# Substitutions in a minibinder against a GCN5-related N-acetyltransferase

Target, from Betaproteobacteria: MILIKSWQDAQREAYPIRKLVFIEEQGVPEEMELDVFDPLAQHALAYLDSQCIGTARLLAPSRTTGRIGRMAVLPQYRKQGHGGRLLRALLEQGQSKGITQFELHAQLSAIPFYEQLGFIAQGATYDEAGIAHRDMILSI

Starting binder: MLSKEERRALERIAKKYGADEEEGLARFIEYLEEEGMLTEETKYFVIQKYVLKLDKQGRRFSRIFRV

Predicted starting complex, target first:
């Protein structure tokens, strides 16, 4: 089950997952993980048996552009399609609001996952928090 | 869409909080949230006017895992 919530309603469930995945697992500094975009974004939450097991966010910098970020699934629930369900829910939500272009910064290891959903990698590889990334765009 | 008067009112509050700096912007956003003023139109205004300016000065983080 996927629910889309404001940060106020989502943070109690989303932040622990992001802390485990990004801060503890990947070593992202906590001050870099939290930002001012969270209260301005919509947050997708994946549930299994009333437990939140994954999260992602959609920020809309314009009426037609969306930025996907902070995609995280708990380790034991990975490779089971939850990330795809989270992403599709945010794409559908954005499309219903008039968004026609979605963009994200993909860790290199995640590029194949986003390609399956129609995103196209572009531009050079760059470092973000010590991890190699590329931009990816989906136009609809 | 926000009216011209609504934008000016938001700008006055933003200036009071010092929203041209990251810490002030965070306090401004908290105020809007507490007052129930973070409508979709206000979010777009805040992102366009203040957040993107600050974001351009530093690399934006995105942690995007596949699942």
């Amino acid at each position: 089950m996927i629910l889309i919530k404001s940060w106020q309603d989502a943070q109690r469930e989303a932040y622990p997952i992001r802390k485990l995945v990004f801060i503890e697992e990947q070593g992202v500094p906590e001050e870099m993980e939290l930002d001012v975009f969270d209260p301005l974004a919509q947050h997708a939450l994946a549930y299994l048996d009333s437990q939140c097991i994954g999260t992602a966010r959609l920020l809309a910098p314009s009426r037609t552009t969306g930025r996907i970020g902070r995609m995280a699934v708990l380790p034991q629930y990975r490779k089971q399609g939850h990330g795809g369900r989270l992403l599709r829910a945010l794409l559908e939500q954005g499309q219903s609001k008039g968004i026609t272009q979605f963009e994200l910064h993909a860790q290199l290891s995640a590029i194949p996952f986003y390609e399956q959903l129609g995103f196209i990698a572009q531009g050079a590889t760059y470092d973000e928090a010590g991890i190699a990334h590329r931009d990816m765009i989906l136009s609809i | 869409m926000l009216s011209k008067e609504e934008r000016r009112a938001l700008e006055r509050i933003a200036k009071k909080y010092g929203a041209d700096e990251e810490e002030g912007l965070a306090r401004f956003i908290e105020y809007l949230e507490e007052e129930g003023m973070l409508t979709e139109e206000t979010k777009y205004f805040v992102i366009q006017k203040y957040v993107l300016k600050l974001d351009k000065q530093g690399r934006r983080f995105s942690r995007i895992f596949r699942v």

All structures and binding effects here were computed rather than measured, and they could be mistaken.

## Y44→L

The predicted verdict on Y44→L was a gain, and it became the parent. Leucine in helix 3 lay against target S62 and R63 just as tyrosine had, suggesting that the ring was unnecessary. Elsewhere, binder F61 reached target F37, while binder D55 lost its salt bridge and binder R60 its like-charge approach to target R67.

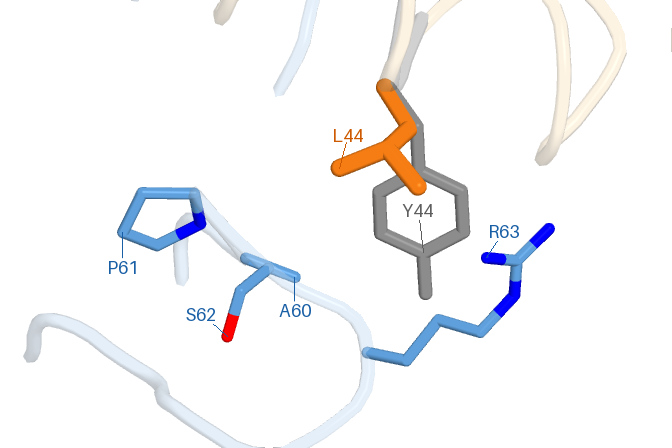
Y44→L beside target P61, S62 and R63, with the old side chain gray, the new one orange and target residues blue. Each close-up shows one of several predicted models, with close polar atoms joined by dashes; some don't hold up in repeat predictions, and the text doesn't count them.

## E41→D

This mutant was classed as neutral for predicted affinity. Aspartate gave this helix 3 position a salt bridge with target R63, and the binder's D55 bridge returned. These additions brought no clear benefit, perhaps because exposed charges pair nearly as happily with water.

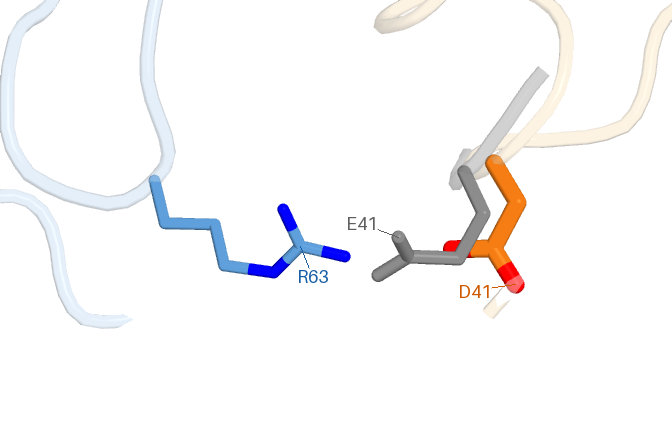
E41→D with target R63.

## K43→L/V51→W/R63→N/R66→Y

Relative to the parent, this set made a far poorer binder in the model, with no reliable placement on the target. The parent's K43 had rested on target L40 and its V51 on V36 and F37, while its R63 and R66 lay in the C-terminal tail. Tryptophan may have crowded the helix 3 contact, but no substitution was isolated.

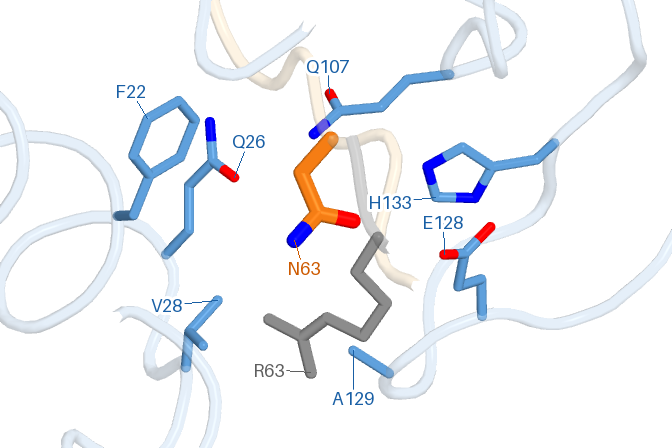
R63→N overlaid on the parent's pose, near target F22, Q26 and V28.

## V67→L

V67→L looked binding-neutral in the prediction. The binder's last residue went from grazing target R78 to contacting M71, F113 and Y114. Those are suitable partners for leucine, but a loose terminus may gain little from them.

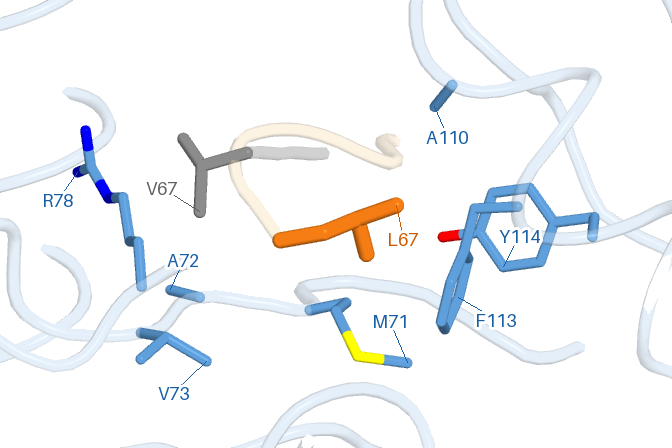
V67→L near target M71, R78, F113 and Y114.

## R63→A

R63→A was expected to make binding neither stronger nor weaker. The tail arginine had lain against target V28 and M32, whereas alanine only brushed the area around G69 and H105. The long side chain seemed dispensable.

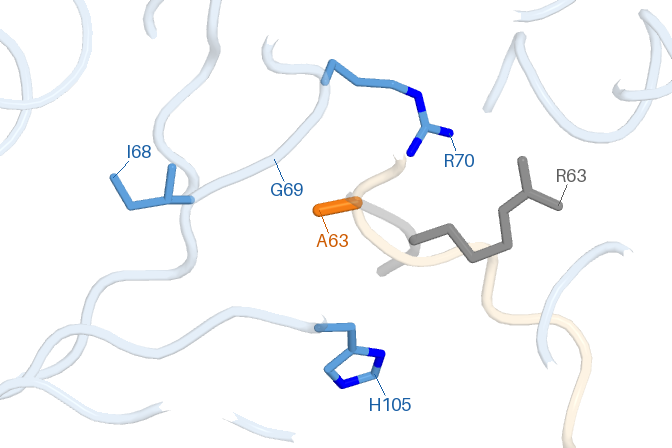
R63→A near target G69 and H105, with the old binder overlaid on the new pose.

## E40→S/S62→A/R63→F/F65→R

The computed verdict here was a loss. In the tail, A62 and F63 made only glancing contacts, while R65 hydrogen-bonded to target Q26 and Q107. Serine at binder position 40 gave up the salt bridge to target K97, a possible cost, although that bridge had also vanished in the neutral R63→A mutant.

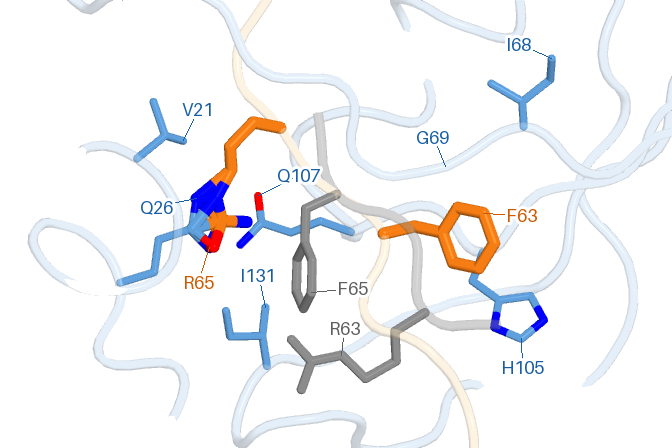
R63→F and F65→R near target Q26, H105 and Q107, with the old binder overlaid on the new pose.

## R66→K

R66→K fell in the affinity-neutral class of predictions. Lysine kept the tail's charge and traded faint contacts with target Q26, M71 and Q107 for one with S109. The parent stayed unchanged.

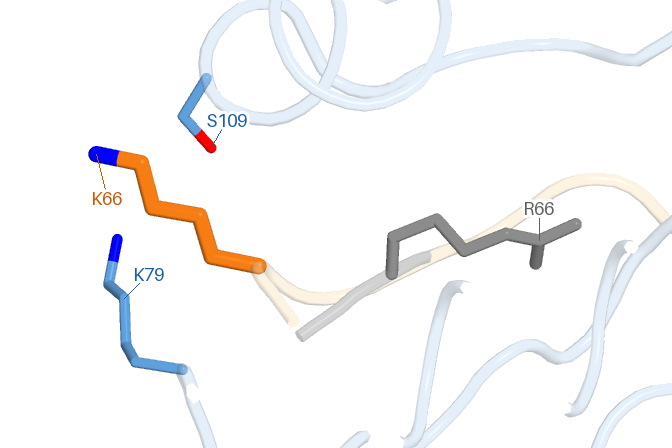
R66→K near target K79 and S109, with the old binder overlaid on the new pose.

## E22→Y/A26→L/K43→W/V51→F

Against the parent, this mutant was predicted to bind far more poorly, and it had no trustworthy pose. All four side chains grew around one target patch: binder positions 22 and 26 had skimmed V36, 43 had touched L40, and 51 had touched V36 and F37. Together they may have been too bulky to let the helices settle.

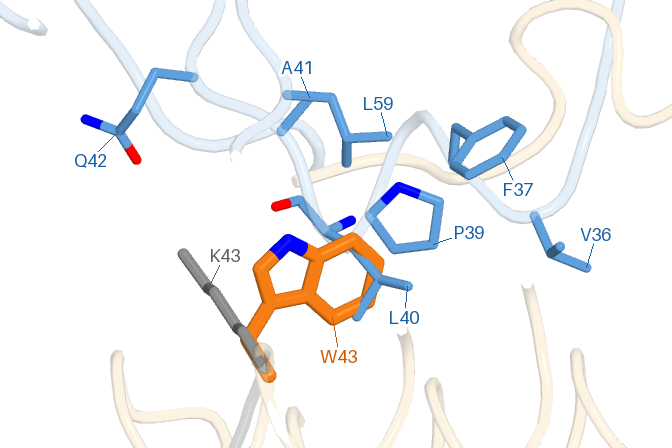
K43→W overlaid on the parent's pose, near target P39, L40 and L59.

## D55→E

D55→E seemed to help modelled binding and was carried forward. The parent's aspartate in helix 3 had hardly reached target R67, but glutamate formed a salt bridge with it. Since aspartate's bridge had come and gone between mutants, the extra methylene probably made the pairing easier.

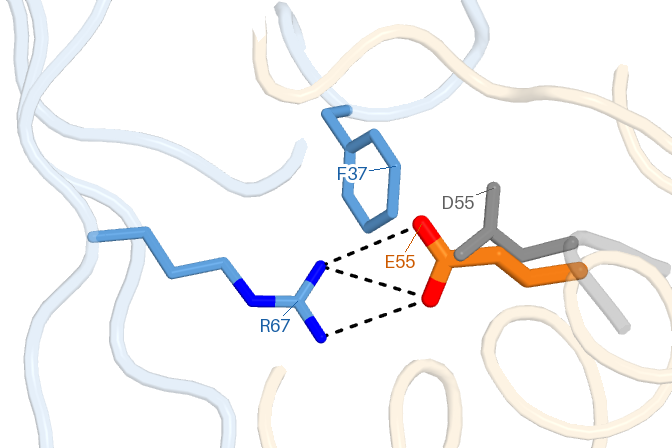
D55→E with target F37 and R67.

## E30→A/E40→D/E41→D/F65→R

There was reason to expect stronger binding from this set, which became the parent. Binder position 30 had no lasting target contact either way, and the two aspartates kept the parent's salt bridges to target K97 and R63. Tail residue 65 moved from target R67 and H105 to A129, and binder R66 gained a backbone hydrogen bond to target Q107. These contacts singled out no cause.

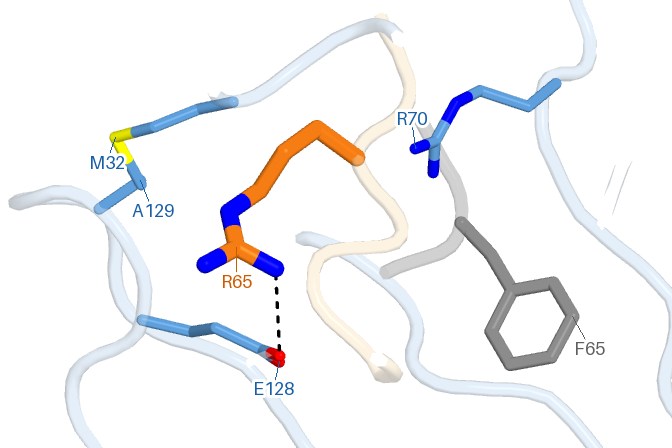
F65→R near target E128 and A129, with the old binder overlaid on the new pose.

## V51→I

The verdict on V51→I was a predicted loss. Isoleucine still met target F37, but binder I29, L38 and F61 lost contact with target V36, P39 and F37, respectively. One extra methyl group apparently disturbed the surrounding fit, consistent with the poor mutants that carried tryptophan or phenylalanine here.

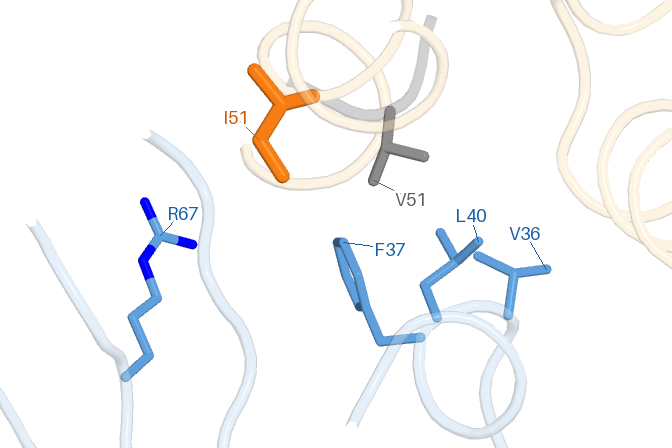
V51→I among target V36, F37, L40 and R67.

## R63→L

This mutant's computed classification was affinity-neutral. Leucine gave up arginine's contact with target M32 and its backbone hydrogen bond to R70, while binder V67 picked up target M71 and F113. Again the tail rearranged to little effect.

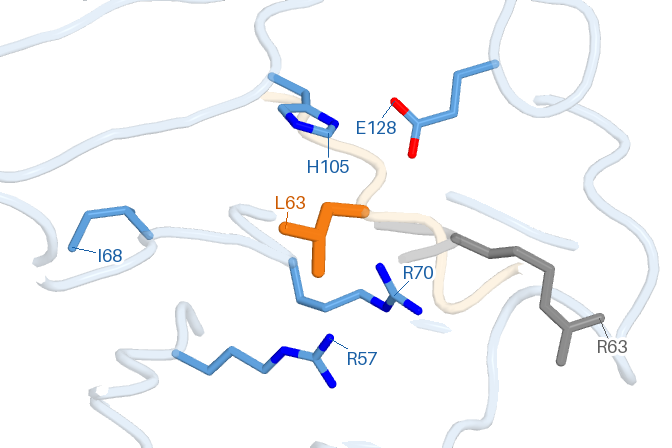
R63→L near target R70, H105 and E128, with the old binder overlaid on the new pose.

## A26→F/F61→L

Compared with the parent, this pair gave a better predicted binder, and both were kept. In helix 2, alanine had only skimmed target V36, whereas phenylalanine covered D35 and V36. Binder L61 preserved the contacts with target V36 and F37. Added coverage of that loop was a plausible reason, though neither substitution was tried alone.

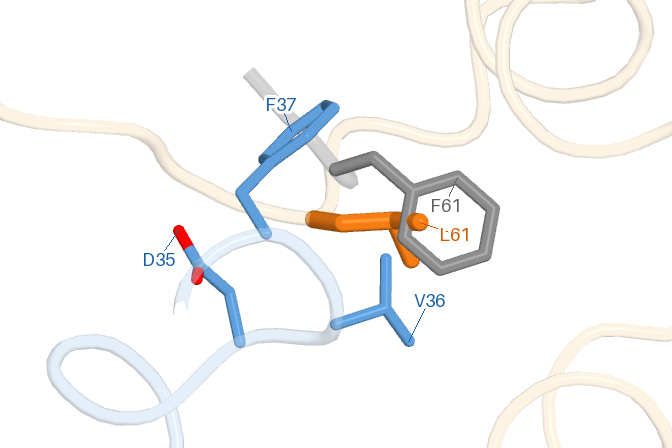
F61→L beside target D35, V36 and F37.

## Y17→F/R27→E/K56→R/V67→Q

This combination appeared to leave predicted binding unchanged. Binder positions 17, 27 and 56 did not engage the target before or after. Glutamine at the terminus lost valine's contact with target Y114, apparently at no cost.

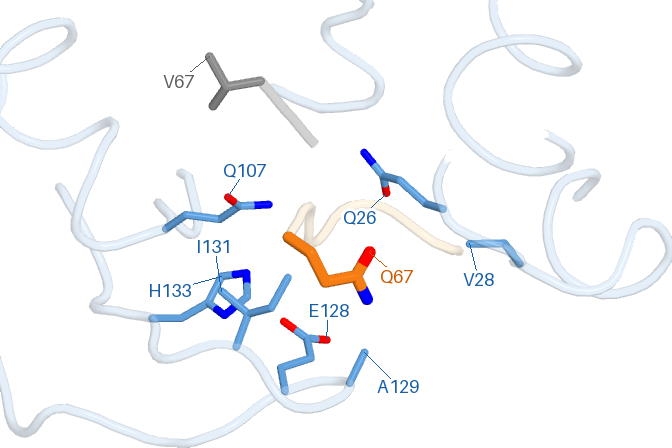
V67→Q near target Q26, Q107 and E128, with the old binder overlaid on the new pose.

## D20→Y

Neither stronger nor weaker binding was expected from D20→Y. The pose shifted, but neither residue in this binder loop made a persistent target contact, and the substitution was dropped.

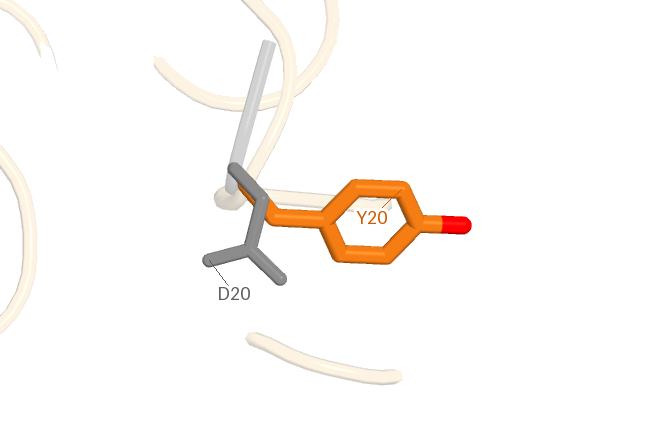
D20→Y, with no target residue near enough to draw.

## K53→P

K53→P came out as a predicted gain and became the parent. Neither residue held a target contact, so direct contacts did not explain it. Proline lacks a backbone NH and tends to bend helices, so it may have reshaped helix 3; the pose did move. It would be a risky substitution to copy elsewhere.

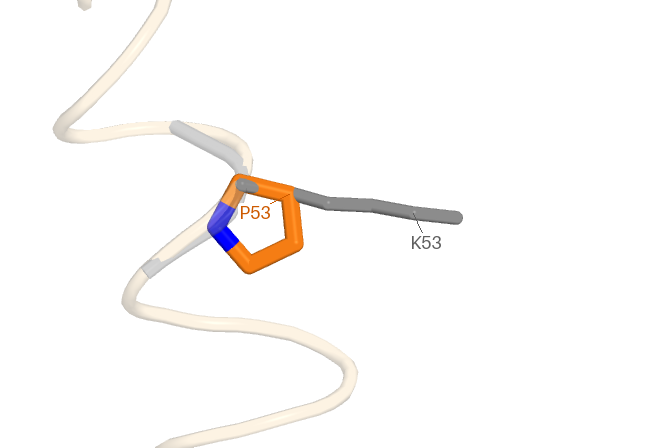
K53→P, with no target residue within drawing range.

## L38→Y/L44→R/S62→F/R65→Y

This mutant was classed as strongly affinity-reducing in the prediction. Binder Y38 and Y65 added hydrogen bonds to the target backbone at P39 and E30, and binder F62 touched target E31 and M32. However, R44 put a positive charge close to target R63. That repulsion was a reasonable suspect, although it was not isolated.

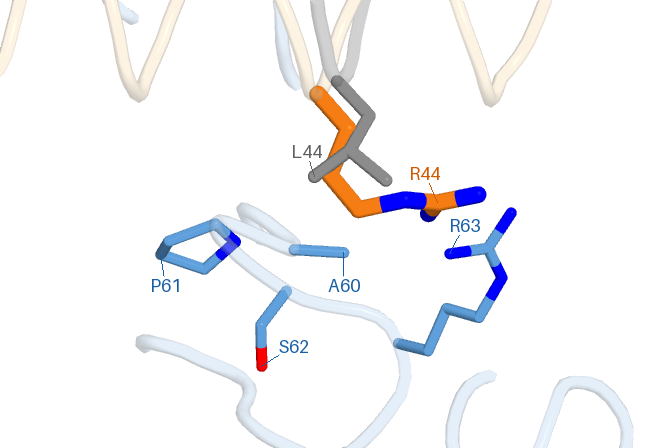
L44→R beside target P61, S62 and R63.

## E33→N/S62→K/R63→H/R65→E

Relative to the parent, this set was modelled as a far poorer binder. N33 in helix 2 only brushed target Q8. In the tail, K62 left target M32, H63 lost the backbone hydrogen bond to target L34, and E65 no longer approached the acidic target E30 and E31. The pose shifted, and binder L61 lost its hold on target V36 and F37. Losing that anchor may have mattered more than any one side chain.

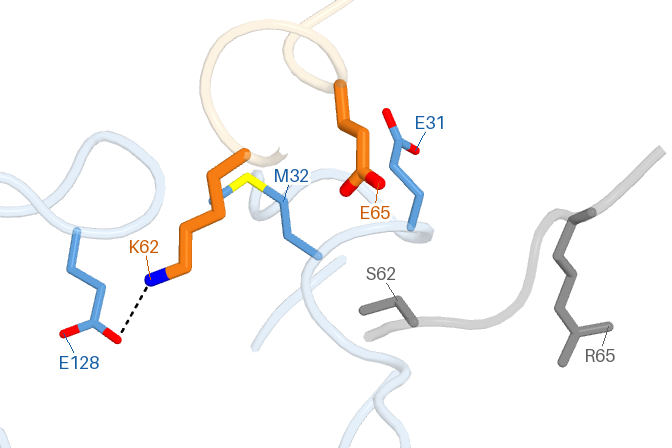
R65→E and S62→K near target E31, M32 and E128, with the old binder overlaid on the new pose.

## The resulting design

The best design carried A26→F/E30→A/E40→D/E41→D/Y44→L/K53→P/D55→E/F61→L/F65→R. It was predicted to bind far better than the start, with a confidently modelled interface.

Final binder: MLSKEERRALERIAKKYGADEEEGLFRFIAYLEEEGMLTDDTKLFVIQKYVLPLEKQGRRLSRIRRV

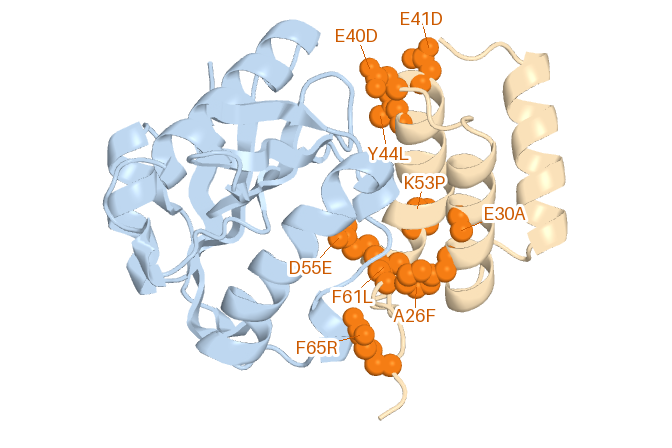
The final complex, with the target pale blue, the binder pale orange and side chains that differ from the start as orange spheres.

## What this target wants from a binder

The predictions favored close nonpolar coverage of target V36, F37, P39 and L40. Binder L25, F26, I29, L38, V46, I47, V51 and L61 supplied it, along with K43 against target L40. An aromatic ring was accommodated at 26, but position 51 did best as valine. On the neighboring target loop, binder I47 and L52 met P61, Q48 hydrogen-bonded to its backbone, and leucine at 44 was preferred over tyrosine against target S62 and R63.

Around that core, the models favored glutamate at binder 55 to reach target R67 and, less certainly, an acid at 40 for target K97. Binder residues 61 and 63 formed backbone hydrogen bonds with target V36 and L34 in the final design, while single substitutions at 63, 66 and 67 had made little difference in earlier parents.

The predictions argued against enlarging position 51 and, more tentatively, against piling bulk around target V36 and L40, placing a positive charge at 44, or making tail changes that dislodge L61.